The target is a type II toxin-antitoxin system RelE/ParE family toxin from Candidatus Shapirobacteria.

Target sequence: MPKWEVVYFQSARGEKFVKSFIDEQSLKAKGKYVGMIGFLSEYGPFLTERYTKKIRHDLYEIRITGREQLRVPYTVRGNKIILLHAFKKKTQKVPPKEIQVALSRLMTLNAH

Starting minibinder sequence: MSLREELRELAEGMVDVVMSDEADDDDEIKAFFRSKARRLRIFRSNSSPRERVVERIMEELSGFLADDLNATDAQMVDFFMERLVRVYQRYAR

Predicted starting complex, target first:
């Protein structure tokens, strides 16, 4: 049984945006994602900068490298790692719009 | 080495290449599978891997992962084993 539970953020309508985004990616991108989720489930959400990065208070991101550079912002609640957003990184800078989406979803969780 | 052990080694190698940083894209995964299959008797037809088998398994894996993005290494090995055994039963003579 994993020590950490990885879950998707769901909209009020039950939409799992991260899952929908990853489902559209190549087989290799899906494989790297599945491998990283397994790693996070076993070792936890506060890994070295190779795998994760703290963006700001309560907001972190998973780094998936390779031909496709994916980022998956998340937050931690108890033993749960809640995936908030997913996007392709096309430049060396993460677009502020992507961080704003993650922050908006984080604020939804914090509202209660 | 028994047939089942050979198939499991291939399945484990495929899981590694799918989930690790060793391959950059789908074409490299296919190339790995093709190369490994060339060394296994059950996948050769006149010394060449059965190309249709490679493509079909890769398509089924993509669907499997889309259905379960929380799949474990063990589940992926089982996925490959089921399909590899099926291929053996169809083409081994």
């Amino acid at each position: 049984m994993p020590k950490w539970e990885v879950v998707y953020f769901q909209s009020a309508r039950g939409e799992k945006f991260v899952k929908s985004f990853i489902d559209e990616q190549s087989l290799k991108a899906k494989g790297k994602y599945v491998g990283m989720i397994g790693f996070l489930s076993e070792y936890g959400p506060f890994l070295t900068e190779r795998y994760t990065k703290k963006i700001r208070h309560d907001l972190y991101e998973i780094r998936i490298t390779g031909r496709e550079q994916l980022r998956v912002p998340y937050t931690v609640r108890g033993n749960k790692i809640i995936l908030l957003h997913a996007f392709k990184k096309k430049t060396q800078k993460v677009p502020p719009k992507e961080i704003q989406v993650a922050l908006s979803r984080l604020m939804t969780l914090n509202a209660h | 080495m028994s047939l089942r052990e050979e198939l499991r080694e291939l399945a484990e190698g495929m899981v590694d290449v799918v989930m690790s940083d060793e391959a950059d894209d789908d074409d490299e995964i296919k190339a790995f599978f093709r190369s490994k299959a060339r060394r296994l008797r059950i996948f050769r037809s006149n010394s060449s891997p059965r190309e249709r088998v490679v493509e079909r398994i890769m398509e089924e894996l993509s669907g499997f992962l889309a259905d379960d993005l929380n799949a474990t290494d063990a589940q992926m090995v089982d996925f490959f084993m089921e399909r590899l055994v099926r291929v053996y039963q169809r083409y081994a003579r």

All structures and binding outcomes here are computational predictions, and none has been measured.

## Mutant 1: V17E+A23S+I29S

These changes surround the target's Lys28. In the starting binder, Val17 makes a backbone hydrogen bond to it, Ala23 rests against it, and Ile29 touches both it and target Leu27. The mutant is probably a far worse binder, so the start remains the working design.

No reliable pose emerges. Making this nonpolar group polar may remove the cover around those target side chains, though no single change can be blamed.

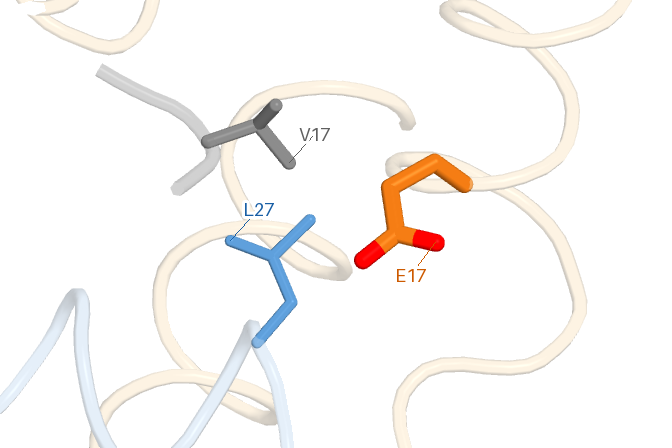
V17E overlaid on the earlier pose, with the old side chain gray, the new one orange and target Leu27 blue. Throughout, dashed lines are the polar contacts of just the one model drawn; the description keeps to bonds found in a majority of the models.

## Mutant 2: L61E+L65Q

On binder helix 3, Leu61 meets target Leu27 and Leu65 lies against target Lys30. Next to the working design, this mutant is predicted to bind far worse, and it is dropped.

Its placement is uncertain. Leucine suits both another leucine and the hydrocarbon stem of a lysine, so polar replacements plausibly spoil the fit.

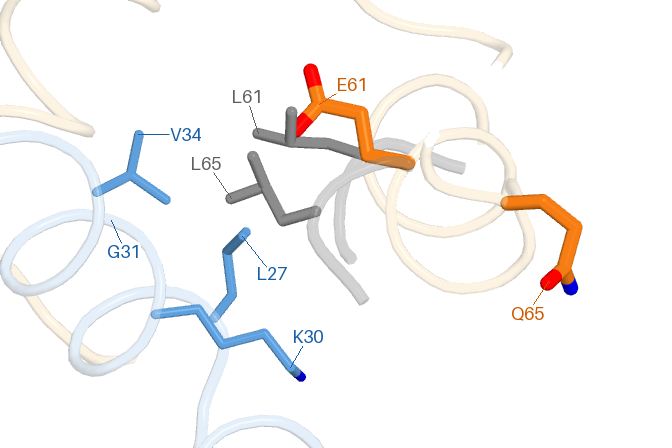
L61E+L65Q overlaid on the earlier pose, with target Leu27, Lys30, Gly31 and Val34.

## Mutant 3: M19Q+A66S

Met19 on binder helix 1 touches target Val34, while Ala66 on helix 3 makes a backbone hydrogen bond to target Lys19. Following these changes, predicted binding is enhanced, and both enter the working design.

Gln19 sits against target Gly35, and Ser66 hydrogen-bonds to target Asp23 and Lys30. Binder Val18 and Asp26 also pick up target Gly31 and Ser26, respectively. A small hydroxyl reaching charged partners is an appealing explanation, but Gln19 may contribute too.

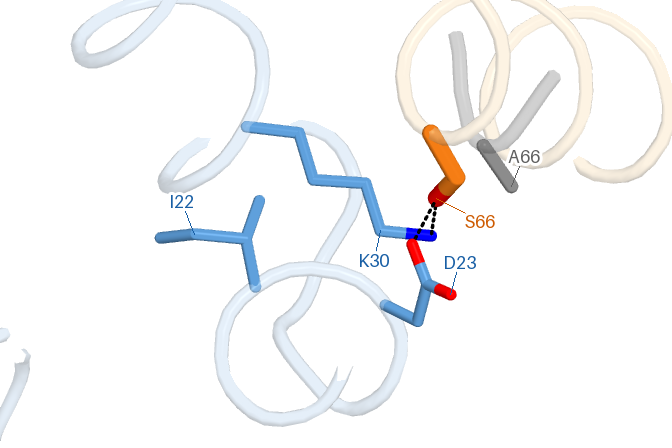
A66S with target Ile22, Asp23 and Lys30.

## Mutant 4: S20V+L61G+A71G

The binder's loop residue Ser20 makes a backbone hydrogen bond to target Lys28, Leu61 contacts target Leu27, and Ala71 grazes target Val34. The combination is predicted to be strongly affinity-lowering and is set aside.

There is no dependable pose to inspect. Glycine may loosen helix 3 as well as removing a packing surface, and branched valine may distort the loop.

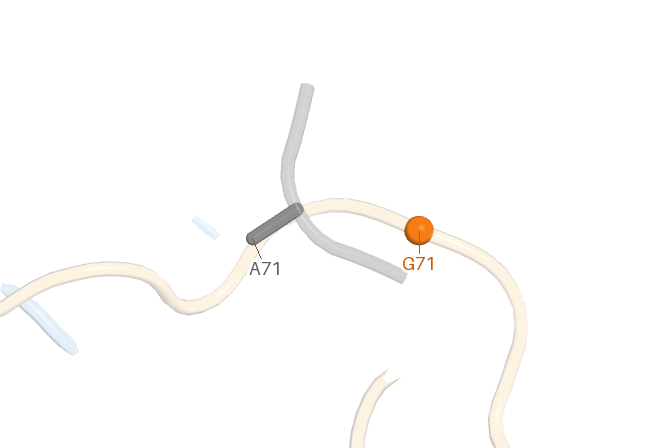
A71G overlaid on the earlier pose, with no target residue close enough to draw.

## Mutant 5: R50L+L61A+D67N

Along binder helix 3, Arg50 has no lasting target contact, Leu61 meets target Leu27, and Asp67 brushes target Lys19. This is probably a better binder, and it becomes the working design.

Ala61 still reaches target Leu27, so a large side chain appears unnecessary. Unlike the glutamate and glycine tried earlier, alanine is both nonpolar and helix-favoring. Leu50 and Asn67 have no steady target partners, and Ser66 loses its bond to target Asp23, so the contacts leave the gain unexplained.

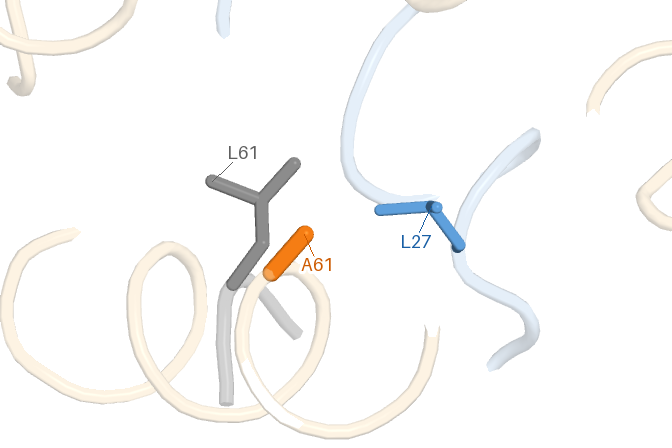
L61A with target Leu27.

## Mutant 6: M58Q+F79D

Met58 on binder helix 3 presses against target Leu27, whereas Phe79 on helix 4 has no regular target partner. Compared with the working design, the mutant is expected to bind much less well and is discarded.

The complex cannot be modelled with confidence. Glutamine may be a poorer neighbor for leucine, and replacing an aromatic ring with a charge could destabilize the binder's own fold.

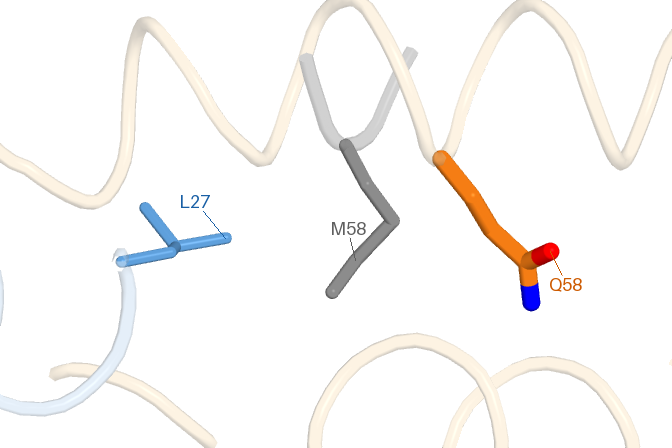
M58Q overlaid on the earlier pose, with target Leu27.

## Mutant 7: A92G

Ala92 lies in the binder's tail and does not engage the target. After this change, predicted binding is essentially unaltered, and the working design keeps alanine.

Gly92 finds no partner either, so extra flexibility here probably matters little.

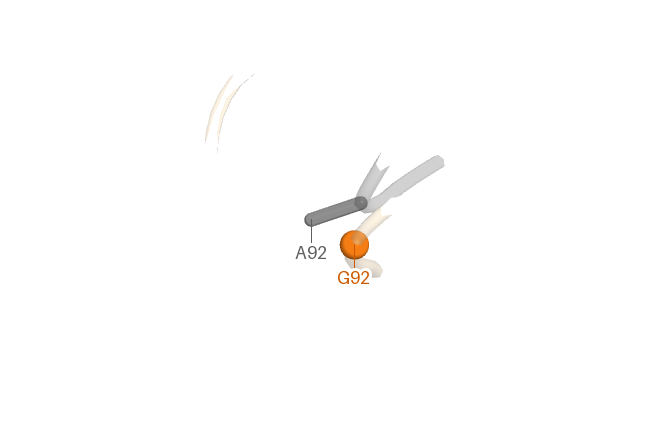
A92G, with no target residue within drawing range.

## Mutant 8: S35Q

Ser35 on binder helix 2 makes no sustained target contact. The mutant is computed to be roughly affinity-preserving and is not adopted.

Gln35 also stays off the interface. The bond from Ser66 to target Asp23 reappears without evident benefit, a caution against reading too much into an individual modelled contact.

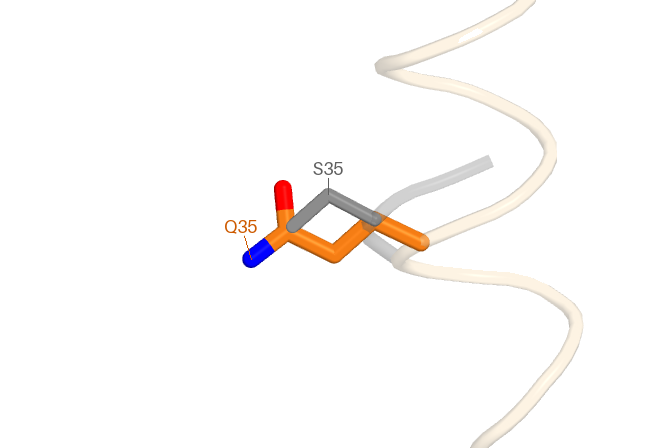
S35Q, with no target residue near enough to show.

## Mutant 9: A37L+R41G

Neither Ala37 on binder helix 2 nor Arg41 in the following loop steadily touches the target. The result is probably a better binder, and both changes are carried forward.

The new residues remain out of contact, and binder Val18 loses target Gly31. An effect on the binder's own shape is possible, but the contacts do not explain the improvement.

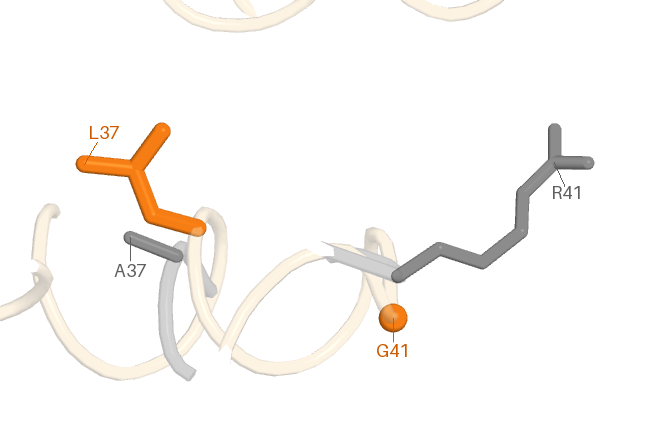
A37L+R41G, with no target residue close enough to draw.

## Mutant 10: V18K+Q19V+A23Q

Binder Val18 leans on target Leu27, and Gln19 covers target Gly31 and Gly35. Val18 and Ala23 also make backbone hydrogen bonds to target Lys28. Beside the working design, this mutant is predicted to bind far worse, and it is left behind.

No trustworthy pose results. Lys18 would bring positive charge near target Leu27 and Lys28, a likely mismatch with both, while the other changes may disturb the turn out of helix 1.

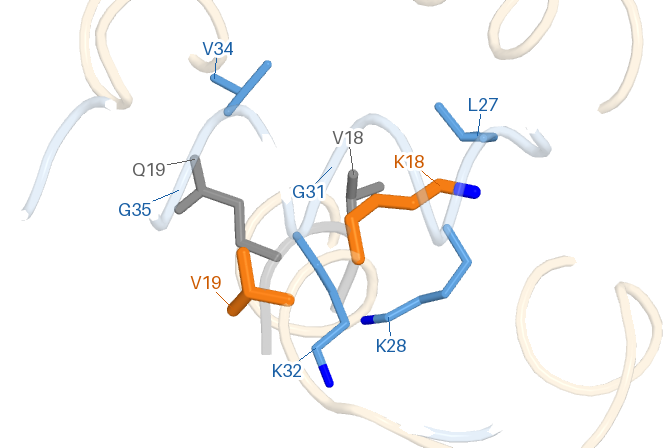
V18K+Q19V overlaid on the earlier pose, with target Leu27, Lys28, Gly31 and Gly35 among the residues drawn.

## Mutant 11: Q19E+D26G

Binder Gln19 lies over target Gly31 and Gly35. Asp26, on binder helix 2, touches target Leu27 and hydrogen-bonds to the backbone of target Leu27 and Lys28. Following these changes, computed binding is sharply reduced, so neither is kept.

The new contacts are uncertain. Aspartate is well suited to accepting hydrogen bonds from exposed backbone amides at the start of a helix, its apparent role here. Glycine has no side chain to do this, although Glu19 may share the blame.

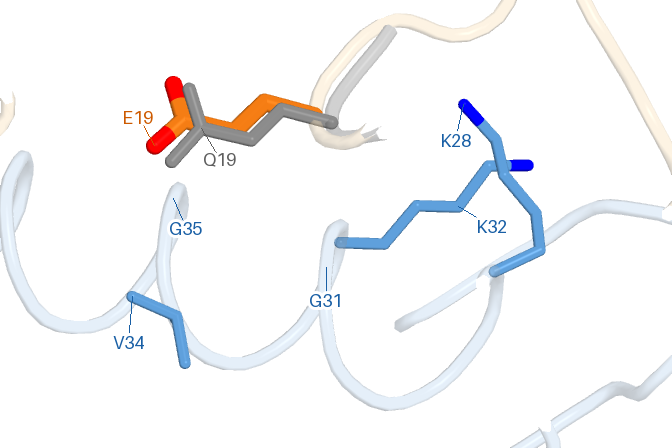
Q19E with target Lys28, Gly31, Lys32, Val34 and Gly35.

## Mutant 12: D68A

Asp68, in the loop after binder helix 3, has no stable target partner. D68A is predicted to be affinity-enhancing and joins the working design.

Ala68 only skims target Val34, but its neighbors rearrange. Ser66 trades its backbone bond to target Lys19 for a hydrogen bond to target Asp23, and Asn67 now bonds to that lysine. Leu69 leaves target Lys19 and Ile22 and gains target Val6. Removing a charge beside a nonpolar surface probably lets the loop settle more favorably.

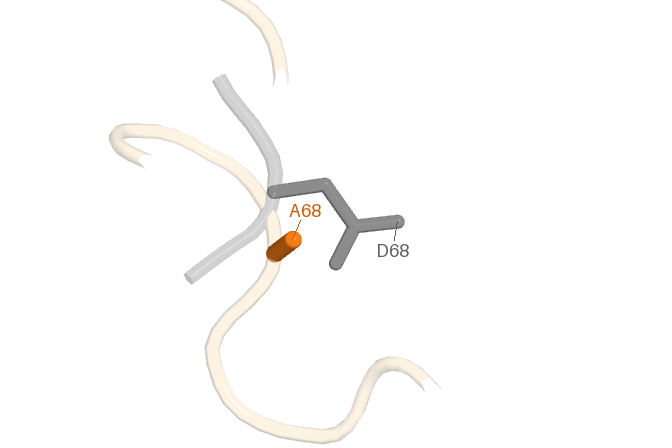
D68A, with no target residue within drawing range.

## Mutant 13: D25H+I29M

The binder's loop residue Asp25 forms a salt bridge with target Arg67, and Ile29 on helix 2 touches target Leu27 and Lys28. This is probably a much worse binder, and the working design stands.

Met29 keeps the same partners, while His25 touches the arginine without a salt bridge. Losing that charge pair is a plausible cause, though binder Ala23 also loses its bond to target Lys28. New contacts, including a salt bridge from binder Asp24 to target Lys32, apparently cannot compensate.

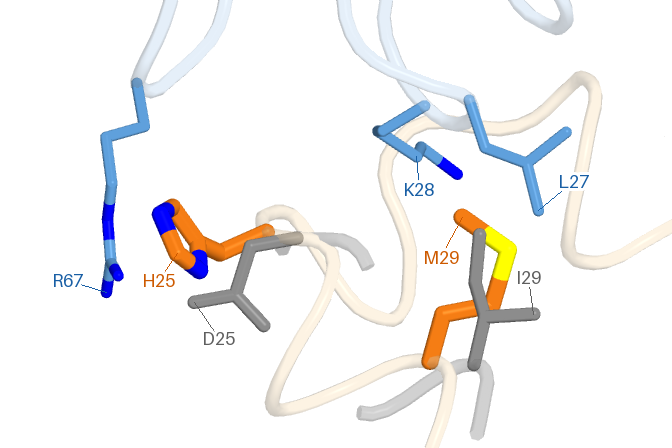
D25H+I29M with target Leu27, Lys28 and Arg67.

## Mutant 14: D26P+A68E

Binder Asp26 rests on target Ser26 and Leu27 and bonds to the backbone of target Leu27 and Lys28, while Ala68 just reaches target Val34. Relative to the working design, the mutant is expected to bind far worse and is dropped.

No convincing pose is found. Proline cannot reproduce aspartate's hydrogen bonds, and Glu68 restores a negative charge where removing one seemed helpful. Either could matter.

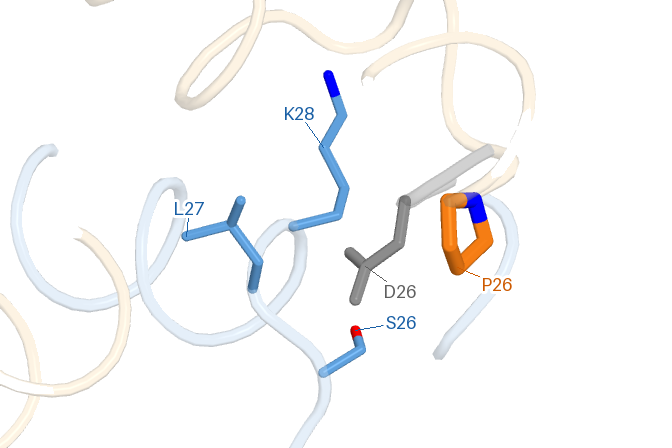
D26P with target Ser26, Leu27 and Lys28.

## Mutant 15: D26E+S66R+L69M

Binder Asp26 holds the target backbone at Leu27 and Lys28, Ser66 bonds to target Asp23 and Lys30, and Leu69 lies along the target strand at Val6, Val7 and Tyr8. With these changes, predicted binding falls steeply, and none is retained.

The binding geometry is unresolved. Each replacement is longer, so crowding is possible. Glutamate keeps the charge but may overshoot the backbone amides, and Arg66 could be repelled by target Lys30.

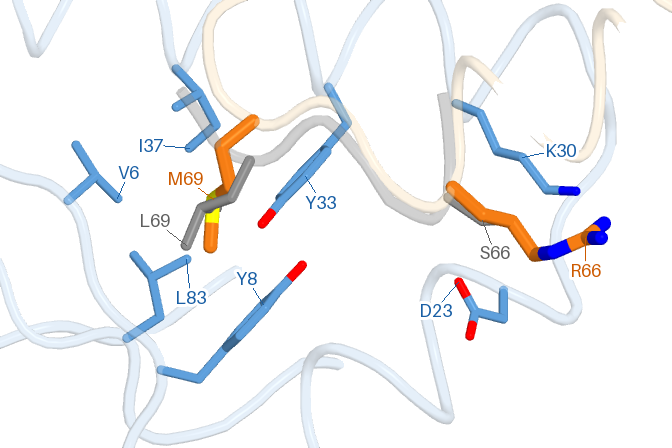
S66R+L69M with target Val6, Tyr8, Asp23, Lys30, Tyr33, Ile37 and Leu83.

## Mutant 16: D25N+S66M

Binder Asp25 pairs with target Arg67, and Ser66 hydrogen-bonds to target Asp23 and Lys30. The mutant is modelled as strongly affinity-lowering and is not kept.

Asn25 and Met66 still touch those partners, but the salt bridge and serine's hydrogen bonds are gone. Met66 gains a backbone bond to target Lys19 as Asn67 loses its bond there, and binder Met76 leaves target Val34. Together with mutant 13, this suggests that charge matters at position 25, although neither mutant tests it alone.

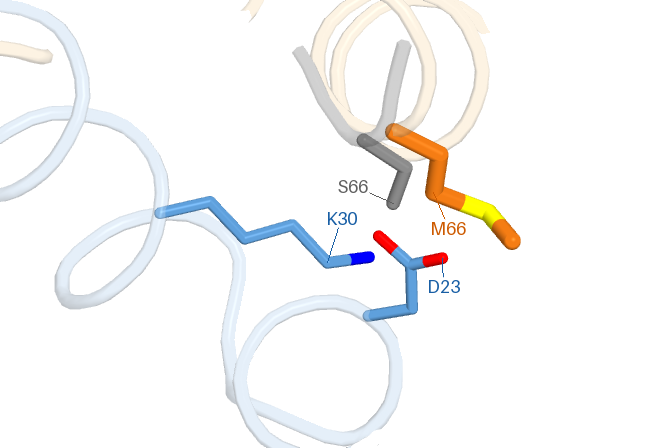
S66M with target Asp23 and Lys30.

## Mutant 17: I29V+A31V+Y88L

Binder Ile29 contacts target Leu27 and Lys28, while Ala31 on helix 2 and Tyr88 on helix 4 have no steady target partners. The combination is probably neutral for binding, so the working design is unchanged.

Val29 keeps only target Lys28, and Val31 and Leu88 stay off the interface. Binder Ala61 loses target Leu27, Val18 takes over target Gly31 from Gln19, and Ala68 settles onto target Val34. These small shifts may cancel out.

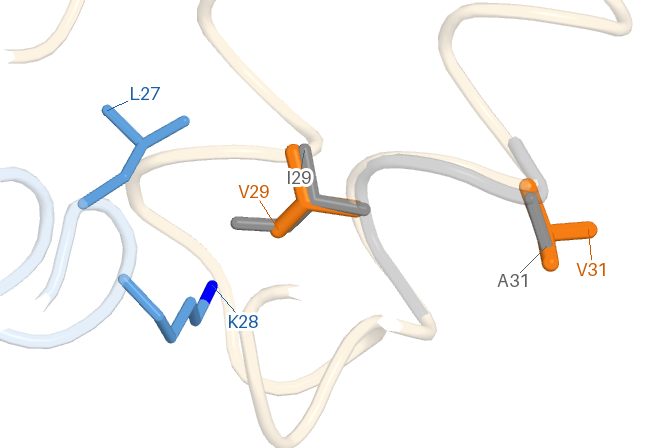
I29V+A31V with target Leu27 and Lys28.

## Mutant 18: E12R+P49T+M76L

Glu12 on binder helix 1 and Pro49 on helix 3 make no lasting target contact, while Met76 on helix 4 touches target Val34. Next to the working design, this mutant is predicted to bind better, and it takes over that role.

Leu76 keeps target Val34, and Ala68 now packs there too. Arg12 and Thr49 remain without target partners. A snugger nonpolar patch could explain the gain, but so could indirect effects of the other changes.

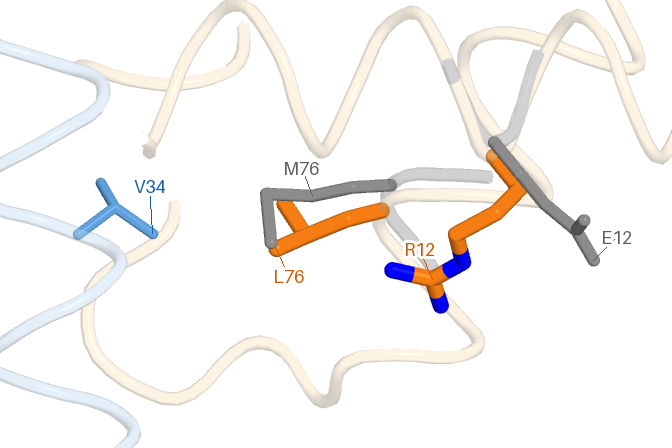
E12R+M76L with target Val34.

## Mutant 19: V17L+K30A+V53I

Val17 on binder helix 1 makes a backbone hydrogen bond to target Lys28. The binder's own Lys30 on helix 2 and Val53 on helix 3 have no regular target contacts. Following these changes, predicted binding is reduced, and they are not adopted.

Leu17 preserves the bond, and Ala30 and Ile53 stay out of contact. However, Gln19 loses target Gly31, and Ala68 and Leu76 lose target Val34. Altered packing within the binder may have shifted its helices.

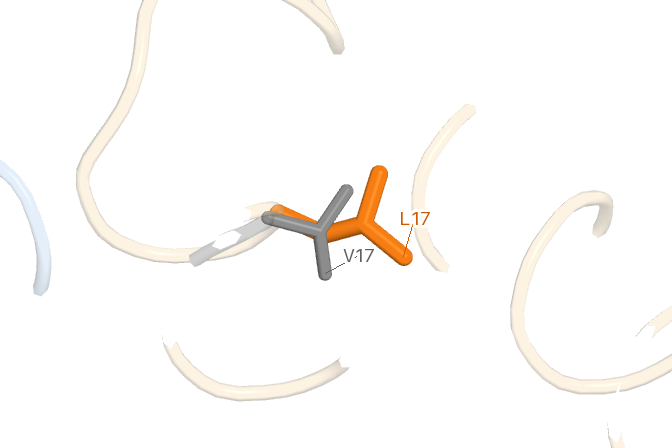
V17L, with no target residue near enough to show.

## The resulting design

Mutant 18 is the best design overall, carrying E12R+M19Q+A37L+R41G+P49T+R50L+L61A+A66S+D67N+D68A+M76L. It is predicted to bind far better than the start, and its interface is modelled with confidence.

Final sequence: MSLREELRELARGMVDVVQSDEADDDDEIKAFFRSKLRRLGIFRSNSSTLERVVERIMEEASGFLSNALNATDAQLVDFFMERLVRVYQRYAR

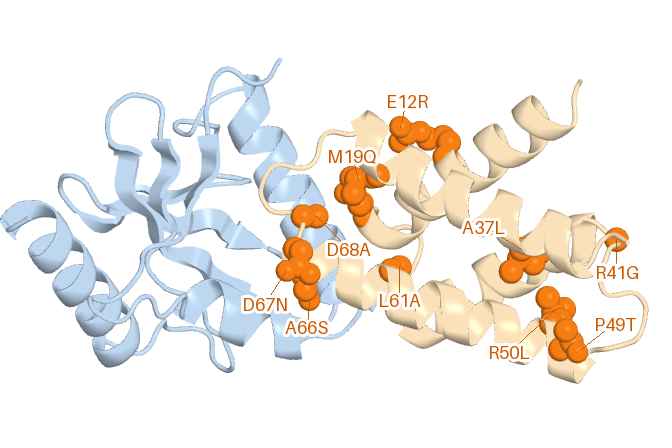
The whole final complex, with the target pale blue, the binder pale orange and side chains that differ from the start as orange spheres.

## What this target wants from a binder

The predictions favor a binder that wraps around the target helix beginning at Leu27 and Lys28. Nonpolar binder residues Val18, Ile29 and Met58 surround the leucine, while positions 17, 18, 20 and 23 make backbone hydrogen bonds to the lysine. Aspartates suit the surroundings, with binder Asp26 bonding to the helix backbone, Asp25 pairing with target Arg67, and Asp21, which was never varied, pairing with target Lys32.

Across the rest of the site, the favored designs place a small hydrogen-bonding Ser66 by target Asp23 and Lys30, with polar Ser62 and Asn67 reaching target Lys30 and Lys19, respectively. Nonpolar Leu65, Ala68 and Leu76 gather around target Val34. Leu69 covers the target strand from Val6 to Tyr8, and Asn70 bonds to its backbone. Alanine appears sufficient at binder position 61, and valine tolerable at 29.

The predictions argue against replacing binder Asp25 or Asp26, putting a bulky residue at 66, introducing polar side chains into the nonpolar group around target Leu27, or leaving a negative charge at binder position 68. Only the last of these is supported by a change tested alone, and the others are inferred from combinations.